User: How can a small protein grip a site that mixes greasy side chains, charged groups and exposed loop backbone? The target is a cupin domain-containing protein from Cytophagaceae, and the binder is a 70-residue minibinder.

Target sequence: MKSILLFTIALCLYAPGNLLAQQHAHTTSTGNSEVSFAIIRQQILADKGLENREVKLLIVDFPPNSTSTAHRHPCPTFGYVLEGEIESVFEGKTYLYKKGDSFYEETNGLHSSARNNHPTAPAKLLVFFLAEKGKPTSVPEKK

Starting binder: MVIVRVKNVTVESARNAAEQVKERMRERGLDGIEYEVEREGDEVVVTITKDGLTDEDLEDIVLIFNSFWF

In silico complex, binder last:
Amino acid sequence: MKSILLFTIALCLYAPGNLLAQQHAHTTSTGNSEVSFAIIRQQILADKGLENREVKLLIVDFPPNSTSTAHRHPCPTFGYVLEGEIESVFEGKTYLYKKGDSFYEETNGLHSSARNNHPTAPAKLLVFFLAEKGKPTSVPEKK
Amino acid sequence: MVIVRVKNVTVESARNAAEQVKERMRERGLDGIEYEVEREGDEVVVTITKDGLTDEDLEDIVLIFNSFWF
């Protein structure tokens, strides 16, 4: 059932159940202002010293007035602002990033929130994970 | 039934995420989840099935699955 898939993929979204559809087909729901992502590249590394590492490169879209939930990334994480502005609270400090800014978040640091406070304009991040192959890159913060 | 369609991933990685859904839900007392993983064109389609899934179960399934990318 498409409605169930929309609900399931969204984790709060209405679109059917794939990550790309979650980010594009969910736009047909229109009033949904949730943070979403698209996978750009997933690359297993074979270089000496990196044999069990996997790069994940994503676009993360922040609709106007959107906020991510608290989480940790169990891997080194790099970001770059492609569009708009993001307020990030990481390890108890607030950062304001604008288009062209980059940042690094160390492994397992607490990302309390990332938000687009703009009332009408979207924001967009390029996110790079240097992950361990086969392991999650996002862990929700308990409670 | 949950159907997830993803681009730019391998069948192997999607299968790993689905297997982790099955395992973690079993650890929470929900046995009998089955899954199929199939490439359809430029997408990988993951179908996760179990009778009697609650809305909370569906949310947990999506959270676990998506945690492998974001």
């Amino acid at each position: 059932m498409k409605s169930i898939l929309l609900f399931t993929i969204a984790l709060c979204l209405y679109a059917p159940g794939n990550l790309l559809a979650q980010q594009h087909a969910h736009t047909t729901s229109t009033g949904n202002s949730e943070v979403s992502f698209a996978i750009i590249r997933q690359q297993i590394l074979a270089d000496k010293g990196l044999e069990n590492r996997e790069v994940k490169l994503l676009i993360v879209d922040f609709p106007p007035n959107s906020t991510s939930t608290a989480h940790r990334h169990p891997c080194p994480t790099f970001g770059y602002v492609l569009e708009g502005e993001i307020e990030s609270v990481f390890e108890g400090k607030t950062y304001l990033y604008k288009k062209g800014d980059s940042f690094y978040e160390e492994t397992n640091g607490l990302h309390s929130s990332a938000r687009n406070n703009h009332p009408t304009a979207p924001a967009k991040l390029l996110v790079f994970f240097l992950a361990e192959k086969g392991k999650p890159t996002s862990v929700p913060e308990k409670k | 039934m949950v159907i997830v369609r993803v681009k730019n991933v391998t069948v192997e990685s999607a299968r790993n995420a689905a297997e982790q859904v099955k395992e973690r839900m079993r650890e929470r007392g929900l046995d009998g989840i089955e899954y199929e993983v199939e490439r359809e064109g430029d997408e990988v389609v993951v179908t996760i099935t179990k009778d009697g899934l609650t809305d909370e179960d569906l949310e947990d399934i999506v959270l676990i699955f998506n945690s492998f990318w974001f």

Model: It has to bury nonpolar surface while giving covered polar groups a partner. All structures and outcomes here are computed by a model, with none measured in an assay. Each candidate is compared with the parent, the best design so far. Replacements are always in the binder, and the residues they touch are the target's.

User: The starting binder has no reliable pose, so Gln20, in its first helix, has no known contacts. What about Gln20 to Trp?

Model: The predicted effect is positive, and this becomes the parent. Trp20 rests against target Pro136. Aromatic rings stack well on proline, which may help the binder settle.

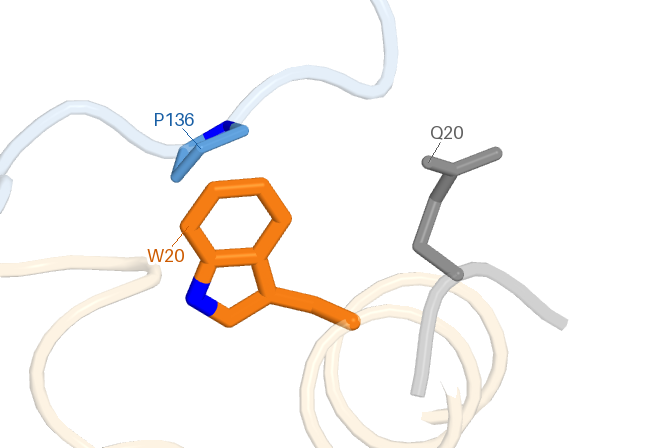
Gln20 to Trp beside target Pro136, with the old side chain gray, the new one orange and target residues blue. These views use one predicted model apiece and draw its polar contacts as dashes; some don't hold up in repeat predictions, and the text doesn't count them.

User: Next come Asn66 to Ile and Phe70 to Met. Asn66, in the second helix, touches Phe37. Phe70, just past that helix, contacts Phe37, Leu58, Val60, His73 and Phe129, and its backbone bonds to Ser138.

Model: The pair is expected to hurt, so the parent stays. No dependable pose remains. Flexible methionine may fill that largely hydrophobic pocket less well than a ring, though Ile66 could also be responsible.

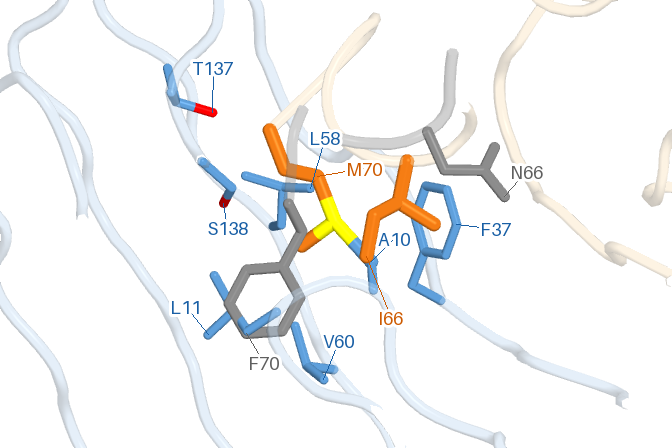
Phe70 to Met and Asn66 to Ile, with target Phe37, Leu58 and Val60.

User: What about Arg5 to Lys, Leu58 to Pro, Asn66 to Lys and Phe68 to Leu? Arg5 grazes Ala25 and Thr27, binder Leu58 has no stable contact, and Asn66 touches Phe37. Phe68 lies along the Gly134–Pro136 loop, its backbone bonded to Lys56 and Thr137.

Model: The predicted effect is strongly negative, and the pose becomes uncertain. Proline could disrupt the second helix, and Leu68 lacks the flat ring, but the causes cannot be separated.

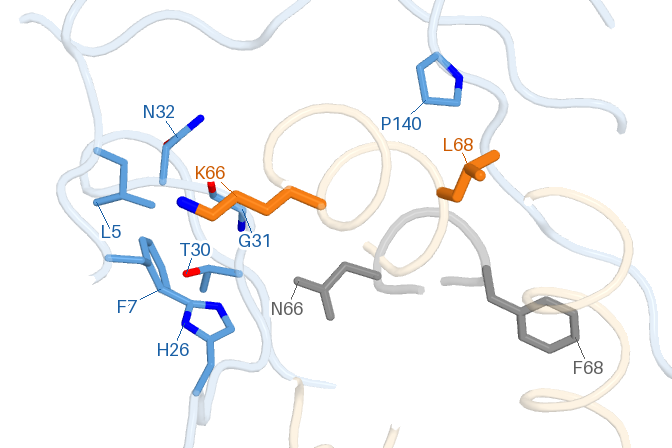
Phe68 to Leu and Asn66 to Lys, overlaid on the parent's pose, with target residues including His26 and Pro140.

User: And Phe68 to Tyr alone, against that same loop?

Model: This is expected to help and is carried forward. The pose shifts, but Tyr68 keeps the old contacts and adds a hydrogen bond to the Gly134 backbone. The hydroxyl probably satisfies a polar group at the ring's edge.

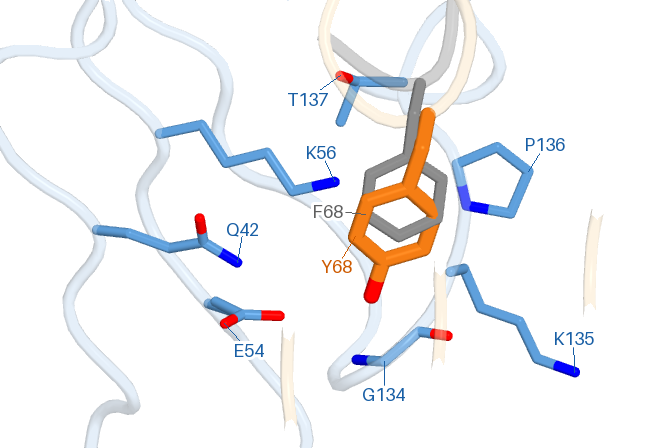
Phe68 to Tyr, with target Lys56 and Gly134 through Thr137.

User: Consider Val62 to Asp, with Ser67, Trp69 and Phe70 each to Tyr. Val62 touches His24, and Ser67 pairs backbones with Ser138. Trp69 contacts Phe37, Ile39 and Lys56 and bonds to Gln42 and Thr137, while Phe70 occupies its pocket.

Model: The predicted effect is positive, and all four enter the parent. Asp62 only brushes His24, while Tyr67 adds Pro140 and backbone pairing with Thr137. Tyr69 keeps its packing without those hydrogen bonds, and Tyr70 loses His73. In the shifted pose, binder Asn8 and Val9 engage target Ile40 and Gln42. This wider footprint may explain the gain, though no single replacement can claim it.

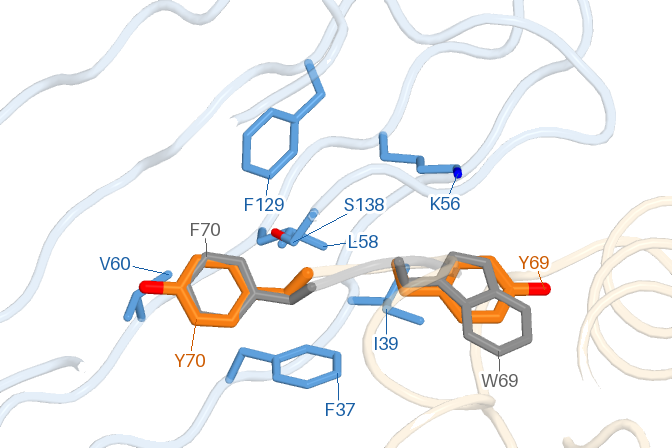
Phe70 to Tyr and Trp69 to Tyr, with target Phe37, Ile39, Lys56, Leu58, Val60 and Phe129.

User: Tyr70 now sits against Phe37, Leu58, Val60 and Phe129. What does Tyr70 to Ile do?

Model: It is expected to hurt and is dropped. Ile70 keeps Phe37, Leu58 and the Ser138 bond but misses Val60 and Phe129, and binder Asn66 and Tyr69 slip off Phe37. The pocket seems to need a ring's reach as well as hydrophobicity.

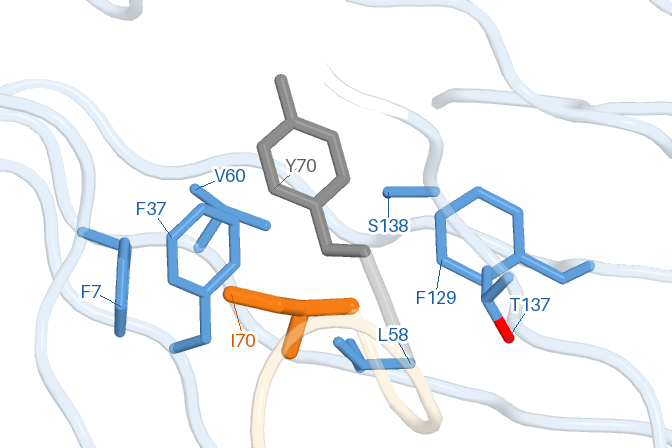
Tyr70 to Ile, with target Phe37, Leu58, Val60 and Phe129.

User: How about Ser13 to Leu with Leu58 to Thr? Ser13, in the first helix, touches Gln42 and bonds to Glu54. Binder Leu58 now contacts His24.

Model: Here the predicted effect is sharply negative, leaving no trustworthy pose. Leucine cannot replace serine's hydrogen bond and may crowd this polar spot, while threonine may weaken the second helix.

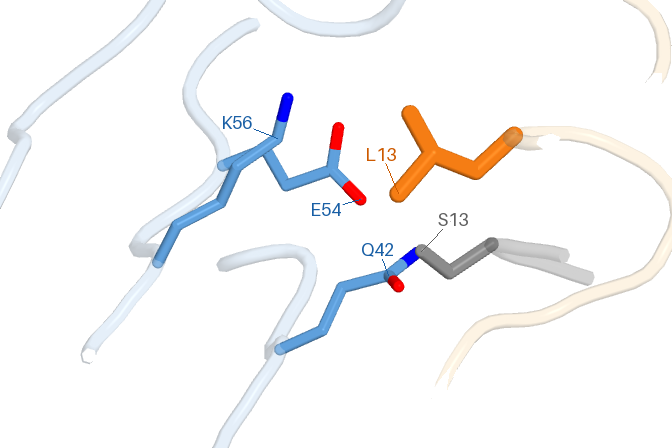
Ser13 to Leu, with target Gln42, Glu54 and Lys56.

User: Take Tyr67 to Leu, Tyr68 to Phe and Tyr69 to Leu. Tyr67 touches Ser138 and Pro140, Tyr68 bonds to Glu54 and Gly134, and Tyr69 covers Phe37, Ile39 and Lys56.

Model: Together they are expected to hurt badly. Leu67 preserves its contacts, but Phe68 loses both of those bonds and Leu69 packs against Ile39 alone. Binder Tyr70 also leaves Val60 and Phe129, suggesting that these neighbors help seat it.

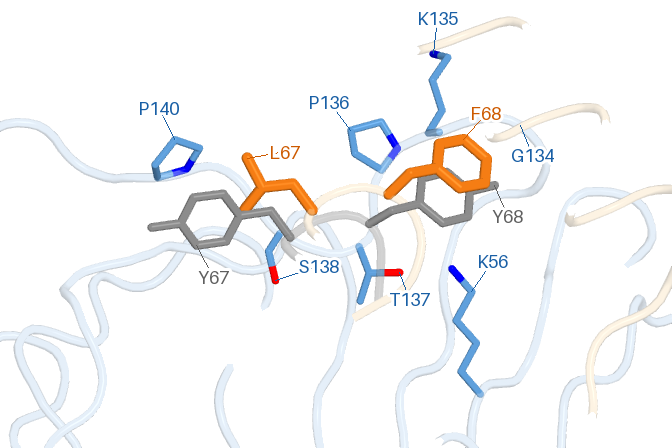
Tyr68 to Phe and Tyr67 to Leu, with target Lys56, Gly134 through Ser138, and Pro140.

User: What of Ile3 to Lys, Asp62 to Glu and Leu63 to Ala? Ile3, in the first strand, touches Gln23 and pairs with His24. Asp62 grazes His24, and Leu63 has no lasting contact.

Model: The predicted effect is neutral, so the parent stands. Lys3 loses its contacts, Glu62 skims Gln22 through His24, and Ala63 stays clear. This edge apparently contributes little in this pose.

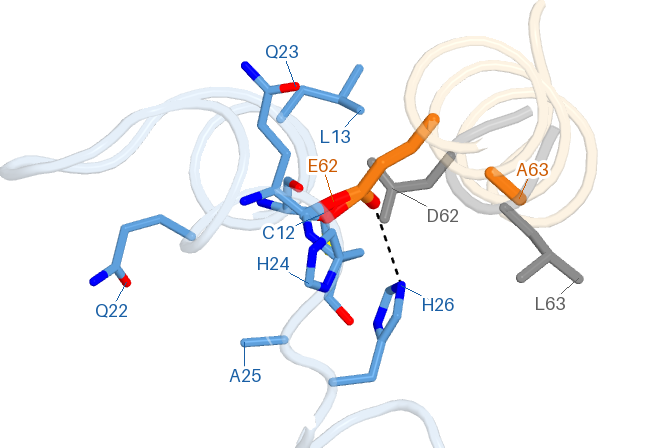
Asp62 to Glu and Leu63 to Ala, with target Gln22 through His26.

User: And Tyr67 to Thr? The tyrosine touches Ser138 and Pro140 and pairs backbones with Thr137 and Ser138.

Model: No real change is expected, and Tyr67 stays. Threonine loses the packing but keeps the pairing, so this position probably works mainly through its backbone.

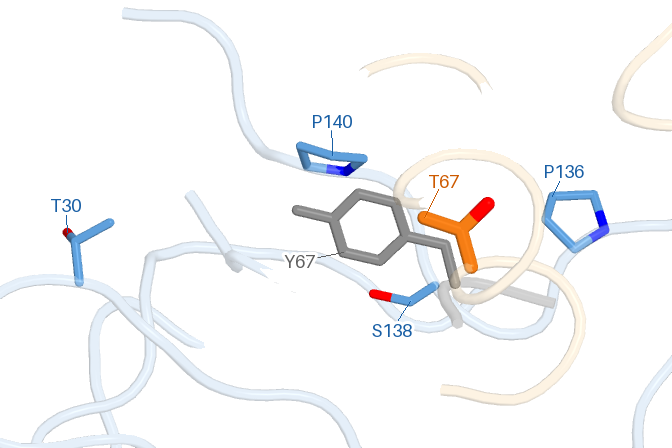
Tyr67 to Thr, with target Pro136, Ser138 and Pro140.

User: Next are Met1 to Leu, Asp51 to Gly, Leu58 to Lys and Tyr68 to His. Met1 touches Tyr14, Asp51 has no steady partner, and binder Leu58 touches His24. Tyr68 bonds to Glu54, Lys56, Gly134 and Thr137.

Model: The predicted effect is heavily negative. Leu1, Gly51 and Lys58 make no stable contacts. His68 still lies on the loop but, of those bonds, keeps only the one to Lys56. Its shorter reach may matter, although the other replacements cloud that reading.

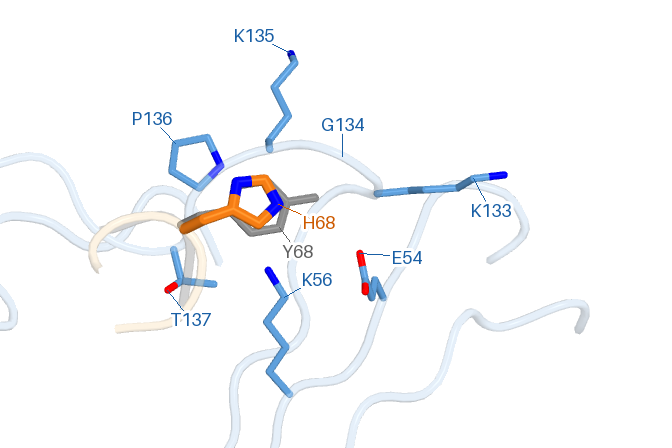
Tyr68 to His, with target Glu54, Lys56 and Lys133 through Thr137.

User: What about Val2 to Thr and Thr10 to Ser? Val2 touches His24, and Thr10, in a loop, bonds to Gln42 through backbone and side chain.

Model: They are expected to help, giving a new parent. Ser10 keeps both bonds, Thr2 leaves His24, and binder Tyr68 stops packing against Lys56 as the pose moves. These contacts do not explain the gain.

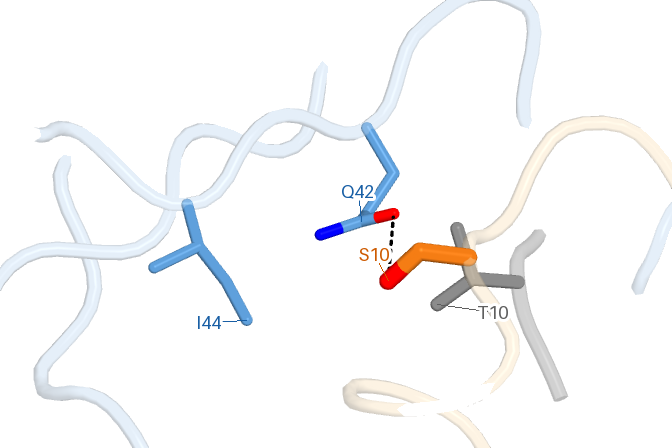
Thr10 to Ser, with target Gln42 and Ile44.

User: Now Asn8 to Ala, Asp62 to Thr and Tyr70 to His. Asn8 touches Ile39 and Ile40 and bonds to the Ile39 backbone. Asp62 brushes His26, and Tyr70 fills its pocket.

Model: This candidate is expected to hurt greatly, and its placement is unreliable. Alanine cannot make asparagine's side-chain bond, and histidine is rather polar for that pocket. Either could contribute.

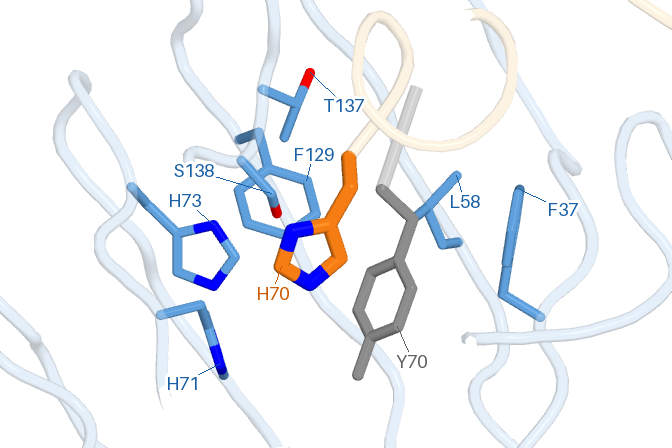
Tyr70 to His, overlaid on the parent's pose, with target Phe37, Leu58, His73 and Phe129.

User: And Val6 to Ala with Glu12 to Gln? Val6, in the first strand, grazes Ile39. Glu12, in the first helix, rests on Ile44.

Model: The predicted effect is strongly negative, with no clear pose. Such modest contacts hardly account for it. Alanine may destabilize the strand, or the lost charge may matter near target Lys133.

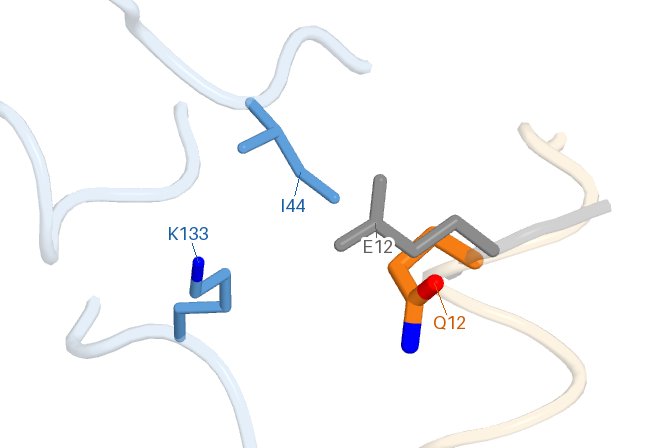
Glu12 to Gln, overlaid on the parent's pose, with target Ile44 and Lys133.

User: Consider Val4 to Thr, Val6 to Ile and Asn66 to Val. Val4 has no regular contact, Val6 grazes Ile39, and Asn66 touches Phe37.

Model: These are expected to help and are all kept. Thr4 brushes Asn18, Ile6 meets Leu20, and Val66 meets Gln23. Binder Ile3 and Arg5 now pair backbones with target Asn18. That strand pairing may outweigh Tyr68 losing Glu54 and Tyr70 losing Phe129.

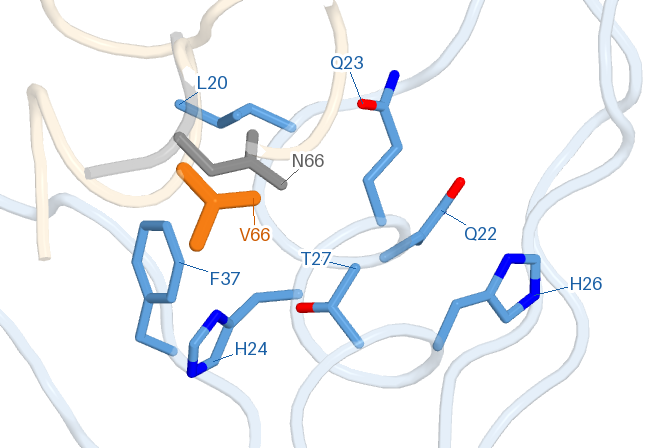
Asn66 to Val, with target Leu20, Gln23 and Phe37.

User: What about Asn16 to Ser and Tyr68 to Phe? Asn16, in the first helix, skims Ile44, Lys133 and Gly134. Tyr68 lies on the loop, bonded to the Gly134 backbone.

Model: The predicted effect is negative, so the parent remains. Ser16 only grazes Gly134. Phe68 keeps its packing but loses the Gly134 bond, and a new salt bridge from binder Glu12 to target Lys133 apparently fails to compensate. This fits the earlier gain from the hydroxyl alone.

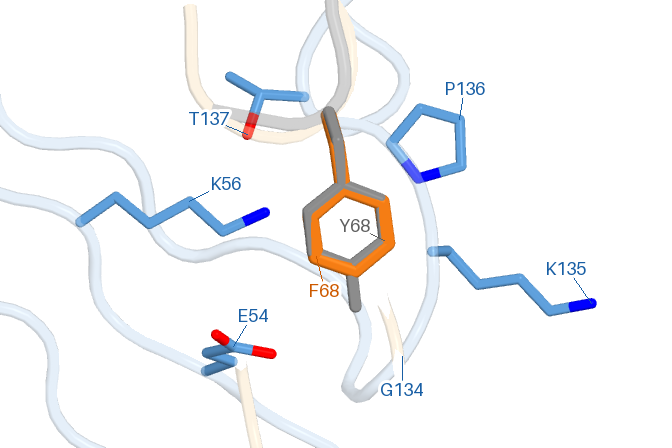
Tyr68 to Phe, with target Glu54, Lys56 and Gly134 through Thr137.

User: Which design comes out best, and what does this target want?

Model: The best is the parent that gains Thr4, Ile6 and Val66. It is predicted to be far better than the start, with a confidently modelled interface.

Final binder: MTITRIKNVSVESARNAAEWVKERMRERGLDGIEYEVEREGDEVVVTITKDGLTDEDLEDIDLIFVYYYY

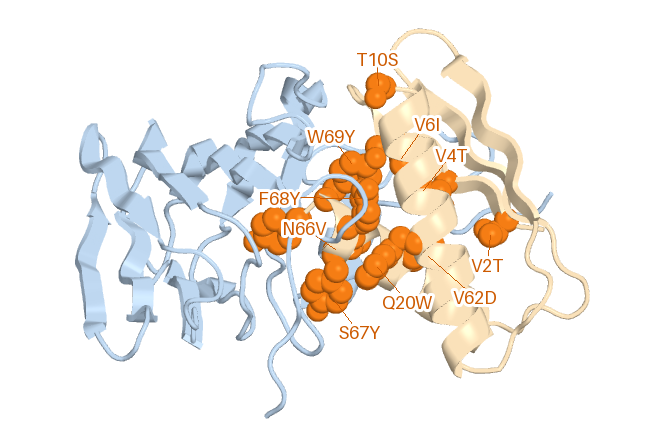
The final complex, with the target pale blue, the binder pale orange and side chains that differ from the start as orange spheres.

The predictions favor an aromatic cluster at the binder's C-terminus. Position 70 suits Phe or Tyr against target Phe37, Leu58 and Val60. Position 68 prefers Tyr, whose ring covers Gly134 through Pro136 while its hydroxyl bonds to the loop backbone. An aromatic at 69 covers Ile39 and Lys56, whereas 67 mainly supplies backbone pairing and tolerates Thr.

Elsewhere, they favor Trp20 against target Pro136. The best design also has small polar residues at 8, 10 and 13 bonding to target Ile39, Gln42 and Glu54, and a first strand paired with Asn18 and Leu20, though these features are never varied singly.

The predictions argue against Ile at 70 and against losing the hydroxyl at 68. With less certainty, since these come in combinations, they also disfavor Met or His at 70, Leu at 13 or 69, Ala at 6 or 8, and Pro or polar residues at binder position 58.